Mutating a nanobody against cell shape determination protein CcmA

The target is CcmA from Bacteria division WOR-3, possibly one domain of it: MNKDDKIDSVIGKSTTIHGDVKVNGSIKVDGKVEGNVTSKESALIGKESTVKGNISCRSAVVGGKVQGNINAQDVIEFQSGAEMYGDVVCKGLIVEKGVFFEGNCRMSQETKESNK

The starting nanobody, numbered sequentially rather than by an antibody scheme: EVQLQASGGGLVQAGGSLRLSCAASGSINSDYSVAWYRQSPGKERELVAKSIFPFLIYADSVKGRFTISNDAAKNTVDLQMNSLKPEDTAVYYCNALNLREVRYAREGDAVWGQGTQVTVSS

Co-folded model of the target and the binder:
């Protein structure tokens, strides 16, 4: 990766948003969001951040706390220290050591390419 | 088939720099997550830096000192380590995941190749 990687929006650590956030590109949340987060690309929920609401995205990396559901088109990664309270839909799930998860995960229902 | 090879370790004095490389035998593109981990004796392996497009993620202990980047010409993902400290002494490992093919993965269960030793003397 290089400096040309594009994150379209950053919610800083000292920011609290009450309401929904919609971004056509990728978003990094380092603060607090009380509402839904919708990204057409990727969402990063930073280690000290909290999202109370649903997240809809292509892919997600969760390092902080999510209270609500995550609907990702592709992959969700939970990093060490993450806390997830709610249900998750994705095609692939990556879980680091030390993740707290309370809820259900339904990985995308297209069959895995079982012959590979 | 992609094989990963970590290299570039060595002995360096505190304050010095090293550049580690994670070389792939096959093509690595934006569909891959690539990460550097390190392990000191008696400790668990810890994440140092991860590239998962479009995000670059660093451990707090290395922020501002280490930079993960790619080198398309060499087909490598590099870790530039500056302002090295004795506590950075560890064996460094890299791995990659193809995000289009992963269904369920625990990073602690990844197959790790041989690492590269970094030793920082005071």
């Amino acid at each position: 990766m290089n400096k040309d990687d594009k994150i379209d929006s950053v919610i800083g650590k000292s920011t609290t948003i009450h309401g929904d956030v919609k971004v056509n590109g990728s978003i990094k949340v380092d603060g607090k969001v009380e509402g839904n987060v919708t990204s057409k690309e990727s969402a990063l929920i930073g280690k000290e951040s909290t999202v109370k609401g649903n997240i809809s995205c292509r892919s997600a990396v969760v390092g902080g706390k999510v209270q609500g559901n995550i609907n990702a088109q592709d992959v969700i990664e939970f990093q060490s220290g993450a806390e997830m309270y709610g249900d998750v839909v994705c095609k692939g799930l990556i879980v680091e050591k030390g993740v707290f998860f309370e809820g259900n995960c339904r990985m995308s229902q297209e069959t895995k390419e079982s012959n590979k | 088939e992609v094989q990963l090879q970590a290299s570039g370790g060595g002995l360096v004095q505190a304050g010095g720099s090293l550049r580690l490389s994670c070389a792939a035998s096959g093509s690595i593109n934006s569909d891959y997550s690539v990460a550097w981990y390190r392990q000191s004796p008696g400790k668990e392996r810890e994440l140092v830096a991860k590239s998962i497009f479009p995000f670059l993620i660093y451990a707090d202990s290395v922020k501002g000192r280490f930079t993960i980047s790619n080198d398309a010409a060499k087909n490598t993902v590099d870790l530039q380590m500056n302002s090295l400290k004795p506590e950075d002494t560890a064996v460094y490992y890299c791995n990659a995941l193809n995000l289009r093919e992963v269904r369920y993965a625990r990073e602690g269960d990844a197959v790790w190749g041989q690492g590269t030793q970094v030793t920082v003397s005071s």

All structures and binding effects here are predicted by computation, and none is measured.

Problem. What happens with threonine in place of both Glu101 and Arg106 in the binder's CDR3?

Solution. The mutant scores above the start and becomes the parent sequence. Position 101 makes no lasting target contact and position 106 only grazes target Val95, before and after. Elsewhere, binder Pro54 gains target Ser42, while packing on target Gln79 and a backbone hydrogen bond to target Val95 are lost. These contacts do not explain the gain.

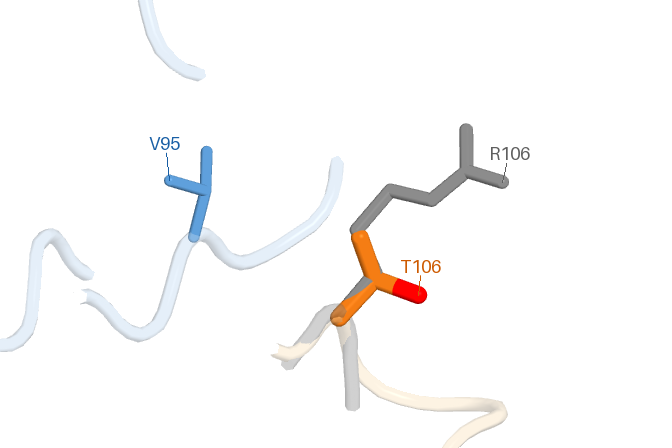
Threonine (orange) in place of Arg106 (gray), with target Val95 (blue). The close-ups each come from a single predicted structure, whose polar contacts are dashed; some don't hold up in repeat predictions, and the text doesn't count them.

Problem. How does threonine in place of Ile57 in CDR2 fare alongside isoleucine in place of Tyr104 in CDR3?

Solution. The pair comes out behind in the prediction. Thr57 adds a hydrogen bond to target Gln79, but where Tyr104 covers target Leu93, Val95 and Met107, isoleucine reaches only Met107. Lost hydrophobic coverage is a plausible cause, though neither mutation is tested alone.

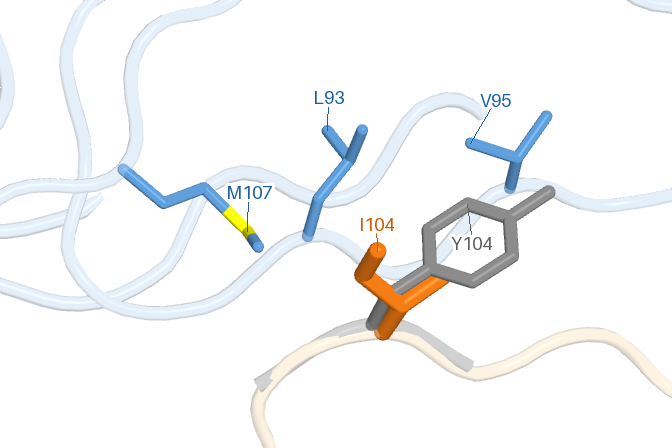
Isoleucine in place of Tyr104, with target Leu93, Val95 and Met107.

Problem. What does tyrosine in place of Leu56 do in CDR2?

Solution. It scores below the parent sequence. Neither side chain steadily touches the target, so the contacts leave this unexplained.

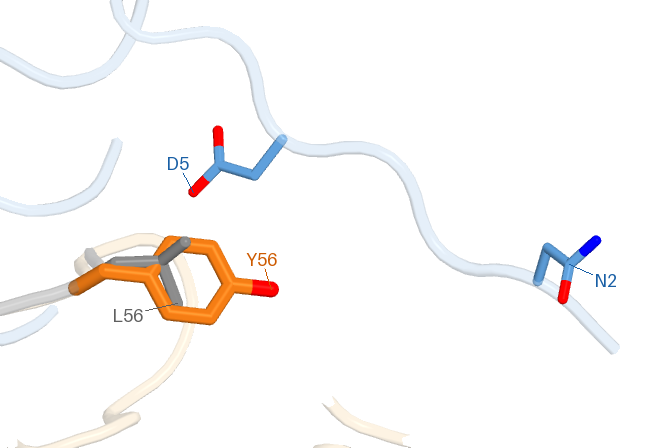
Tyrosine in place of Leu56, with target Asn2 and Asp5.

Problem. What if CDR2 carries glycine in place of Phe53 and leucine in place of Phe55?

Solution. This mutant is far less likely to bind, by the model, which cannot place it reliably. In the parent, Phe53 only brushes the target, while Phe55 rests on target Ile7, Ser42, Ala43 and Leu44. Losing that ring may weaken packing, and glycine may loosen the loop.

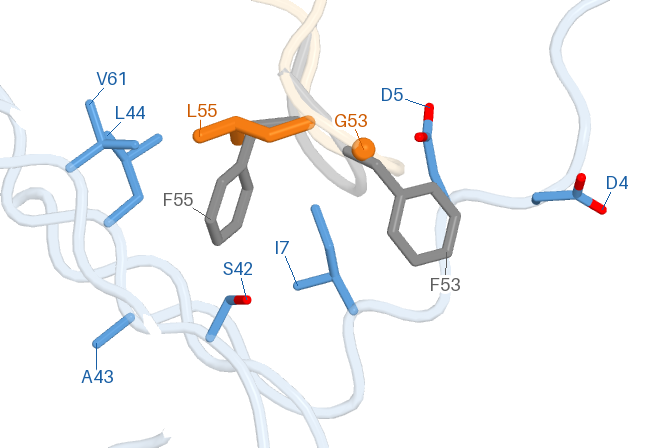
Glycine and leucine in place of Phe53 and Phe55, overlaid on the parent's pose, with target residues including Ile7, Ser42 and Leu44.

Problem. How does CDR3 take phenylalanine in place of Val102?

Solution. The mutant is predicted to bind more weakly. Valine sits against target Val75, whereas phenylalanine merely skims target Gly92, suggesting that the ring fits poorly. A new salt bridge from binder Arg100 to target Asp74 does not compensate.

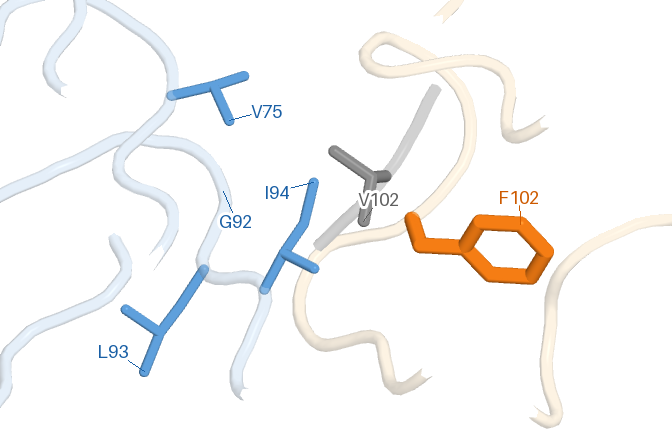
Phenylalanine in place of Val102, with target Val75, Gly92, Leu93 and Ile94.

Problem. What follows from glutamine in place of Ser51 in CDR2?

Solution. It comes out ahead in the prediction and is kept. Neither residue holds a target contact, although binder Phe53 now meets target Asp5. The effect may be indirect, through loop shape.

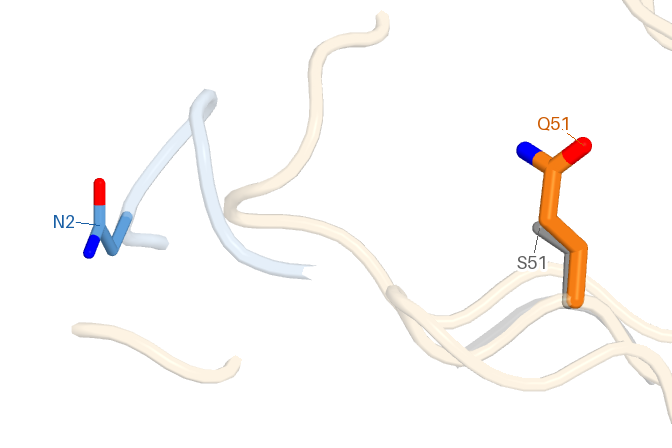
Glutamine in place of Ser51, with target Asn2.

Problem. Does restoring glutamate in place of Thr101 matter?

Solution. The mutant scores about level, and Thr101 stays. Neither residue engages the target, and the tie suggests that the earlier double mutation owes more to position 106.

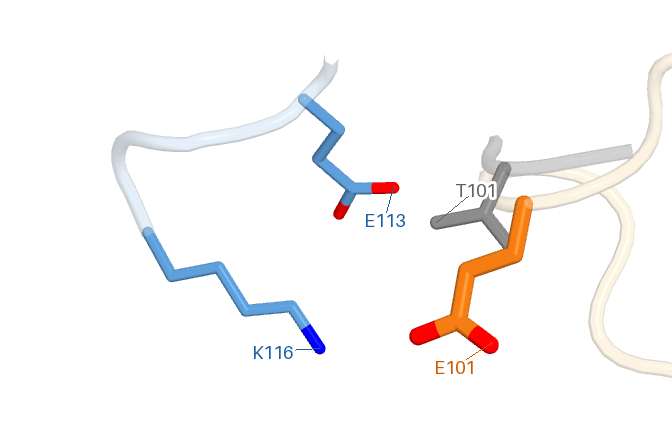
Glutamate in place of Thr101, with target Glu113 and Lys116.

Problem. What is the effect of arginine in place of Tyr104?

Solution. It is predicted to destabilize the complex severely, and no reliable pose emerges. Tyrosine lies against target Leu93 and Met107, a nonpolar surface that probably suits a broad ring much better than a flexible, charged chain.

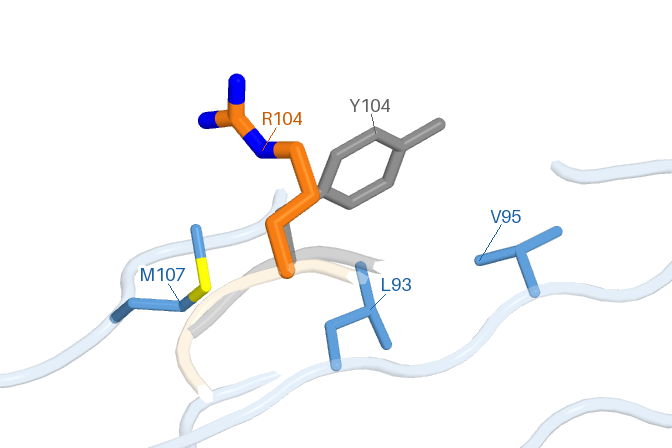
Arginine in place of Tyr104, with target Leu93, Val95 and Met107.

Problem. How do tyrosine in place of Pro54 in CDR2 and serine in place of Leu99 in CDR3 fare together?

Solution. They score far below the parent sequence. Position 54 moves from target Asp5 to Lys6, and Ser99 still touches target Val75, though with less nonpolar surface. Binder Lys50 and Tyr104 lose their packing against target Glu77 and Met107, respectively. Either mutation could be responsible.

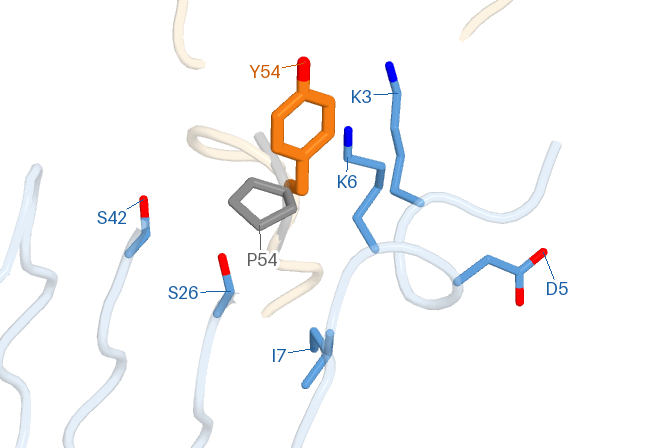
Tyrosine in place of Pro54, with target residues including Asp5 and Lys6.

Problem. What about serine in place of Pro54, on its own?

Solution. Predicted binding hardly changes, so the parent stands. Serine trades target Asp5 for Lys6 and hydrogen bonds to target Ser26, while binder Phe53 shifts onto target Ser42, Ser59 and Val61. The new bond may only repay the cost of displacing water.

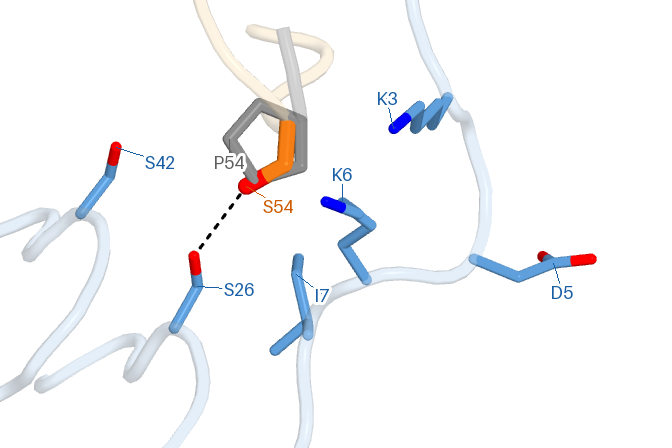
Serine in place of Pro54, with target residues including Lys6 and Ser26.

Problem. How does valine in place of Pro54 compare?

Solution. This mutant is predicted to bind more tightly and becomes the parent sequence. Valine keeps the contact with target Asp5, while binder Phe53 leaves that residue for target Ser42, Ser59 and Val61. Serine produces the same shift without a gain, so valine's compact, branched nonpolar shape may contribute something itself.

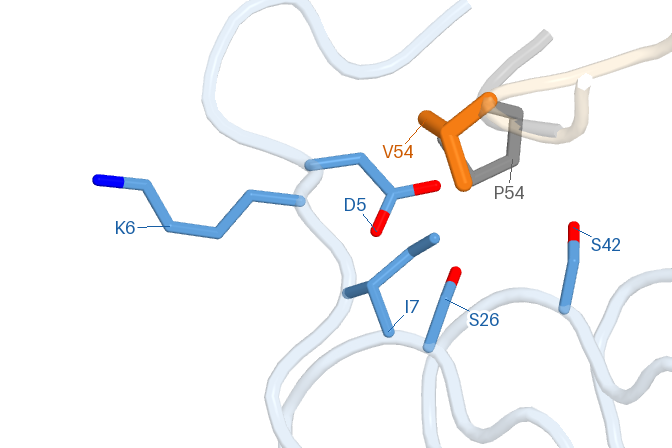
Valine in place of Pro54, with target residues including Asp5 and Ile7.

Problem. What does leucine in place of Phe53 change?

Solution. The two score about alike, and Phe53 is retained. The ring spans target Ser42, Ser59, Val61 and Val75, while leucine contacts target Met1 and Ser59. An aromatic side chain appears dispensable here.

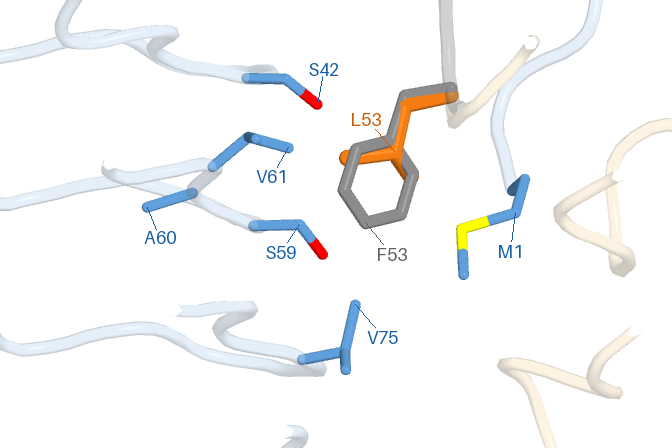
Leucine in place of Phe53, with target residues including Met1, Ser59 and Val61.

Problem. What happens with histidine in place of Ile57?

Solution. By the model, binding becomes less likely. Histidine keeps isoleucine's contact with target Leu44 and adds a hydrogen bond to target Gln79. As in the mutant carrying Thr57, that bond accompanies a loss, perhaps because a nonpolar neighbor suits Leu44 better.

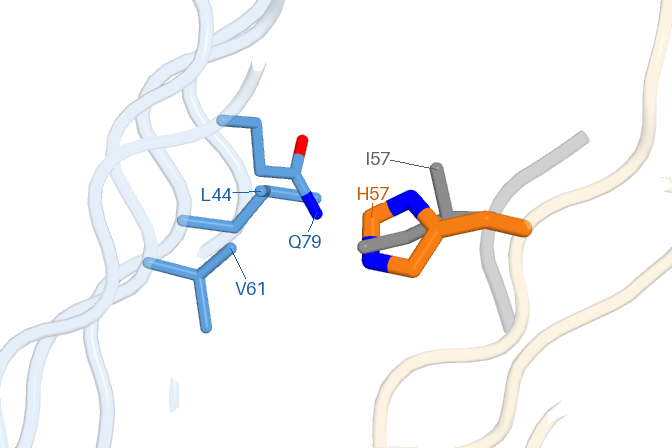
Histidine in place of Ile57, with target Leu44, Val61 and Gln79.

Problem. Does leucine in place of Thr106 make a difference?

Solution. The prediction is essentially unchanged, and threonine remains. Both residues only graze target Val95, so the extra nonpolar surface seems to go unused.

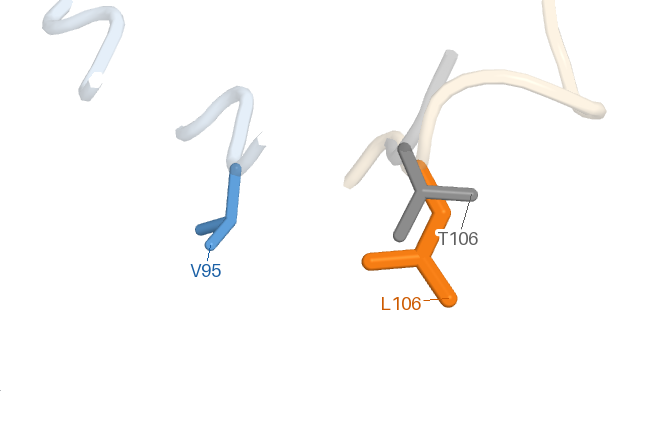
Leucine in place of Thr106, with target Val95.

Problem. How does valine in place of Ala105 fare in CDR3?

Solution. The mutation is predicted to destabilize the complex. Both residues make backbone hydrogen bonds to target Leu93 and Val95, so the contacts give no clear reason. The branched side chain may crowd this close pairing.

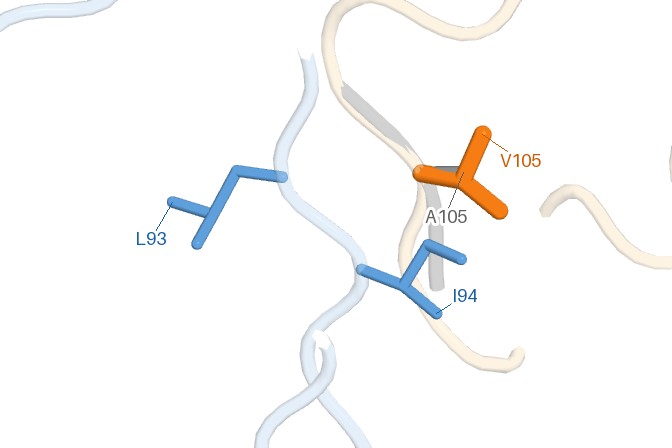
Valine in place of Ala105, with target Leu93 and Ile94.

Problem. What comes of tyrosine in place of Thr106?

Solution. It scores below the parent sequence. The ring lies against target Val95 and Lys97, where threonine scarcely reaches the surface. The added contact does not explain the loss, though accommodating the ring may strain the loop.

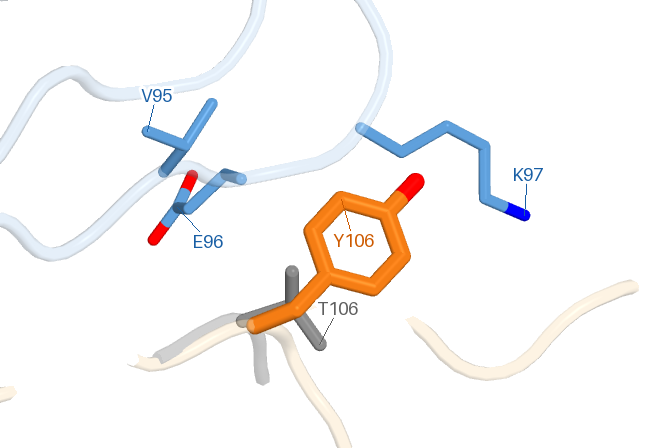
Tyrosine in place of Thr106, with target Val95, Glu96 and Lys97.

Problem. What if the binder has valine in place of Phe55?

Solution. It comes out far behind in the prediction. Phenylalanine covers target Ile7, Ser26, Ile27, Ser42, Ala43 and Leu44, while valine makes only glancing contact, and binder Ile52, Phe53 and Ile57 lose packing too. The ring appears to anchor CDR2, consistent with the earlier mutant carrying Leu55.

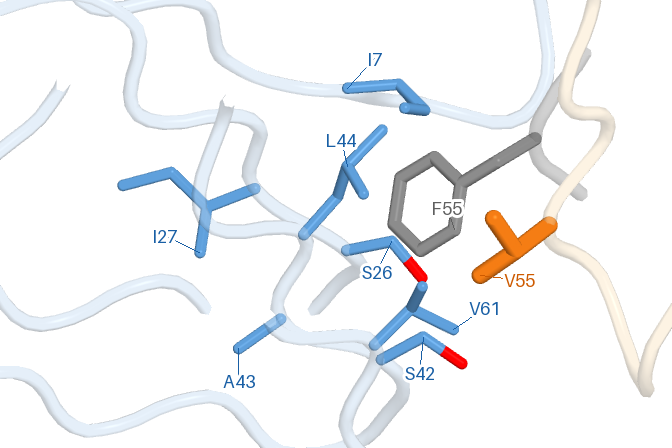
Valine in place of Phe55, with target residues including Ile7, Ile27 and Leu44.

Problem. How do isoleucine in place of Val54 and tyrosine in place of Arg103 in CDR3 perform together?

Solution. They score about even with the parent sequence and are not adopted. Ile54 extends from target Asp5 to Met1, Lys6 and Ile7. Tyr103 keeps arginine's backbone bond to target Leu93 and contact with Gln109, and adds target Met107. The wider contact brings no predicted benefit, although opposing effects could cancel.

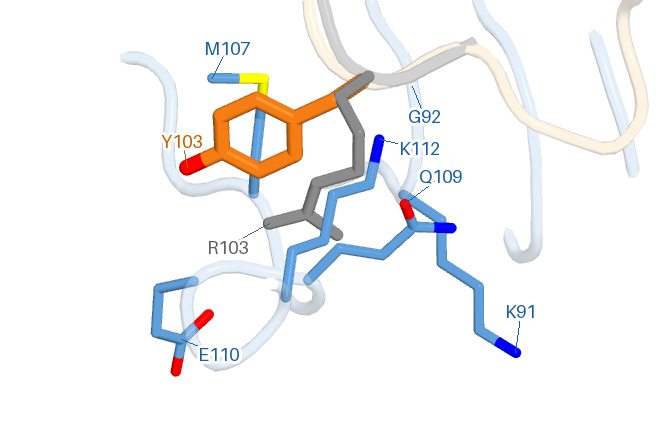
Tyrosine in place of Arg103, with target residues including Met107 and Gln109.

The best design carries Gln51, Val54, Thr101 and Thr106, and scores far above the start with a confidently predicted interface: EVQLQASGGGLVQAGGSLRLSCAASGSINSDYSVAWYRQSPGKERELVAKQIFVFLIYADSVKGRFTISNDAAKNTVDLQMNSLKPEDTAVYYCNALNLRTVRYATEGDAVWGQGTQVTVSS

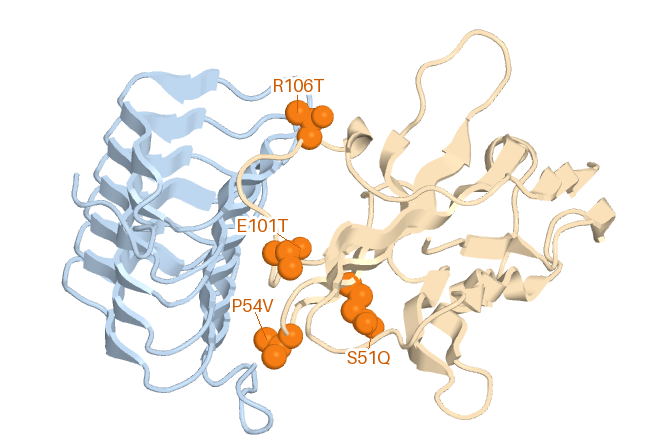
The final complex, with the target pale blue, the binder pale orange and side chains that differ from the start as orange spheres.

Against CcmA, the predictions favor two aromatic anchors: binder Phe55 on the patch around target Ile7, Ile27 and Leu44, and binder Tyr104 on target Leu93 and Met107. The backbones of binder Arg103 and Ala105 pair with the target strand at Leu93 and Val95, with alanine preferred to valine at 105. Nonpolar side chains suit binder positions 53, 54 and 57, as does a compact valine at 102. The modelled interface also has salt bridges, never tested by mutation, from binder Lys50 to target Glu77 and Glu96 and from binder Glu44 to target Lys97.

At the margins, the predictions favor glutamine at binder position 51 and threonine or leucine at 106. They disfavor shrinking Phe55, putting arginine at 104, placing histidine at 57, and adding large rings at 56, 102 or 106, even where a new contact results.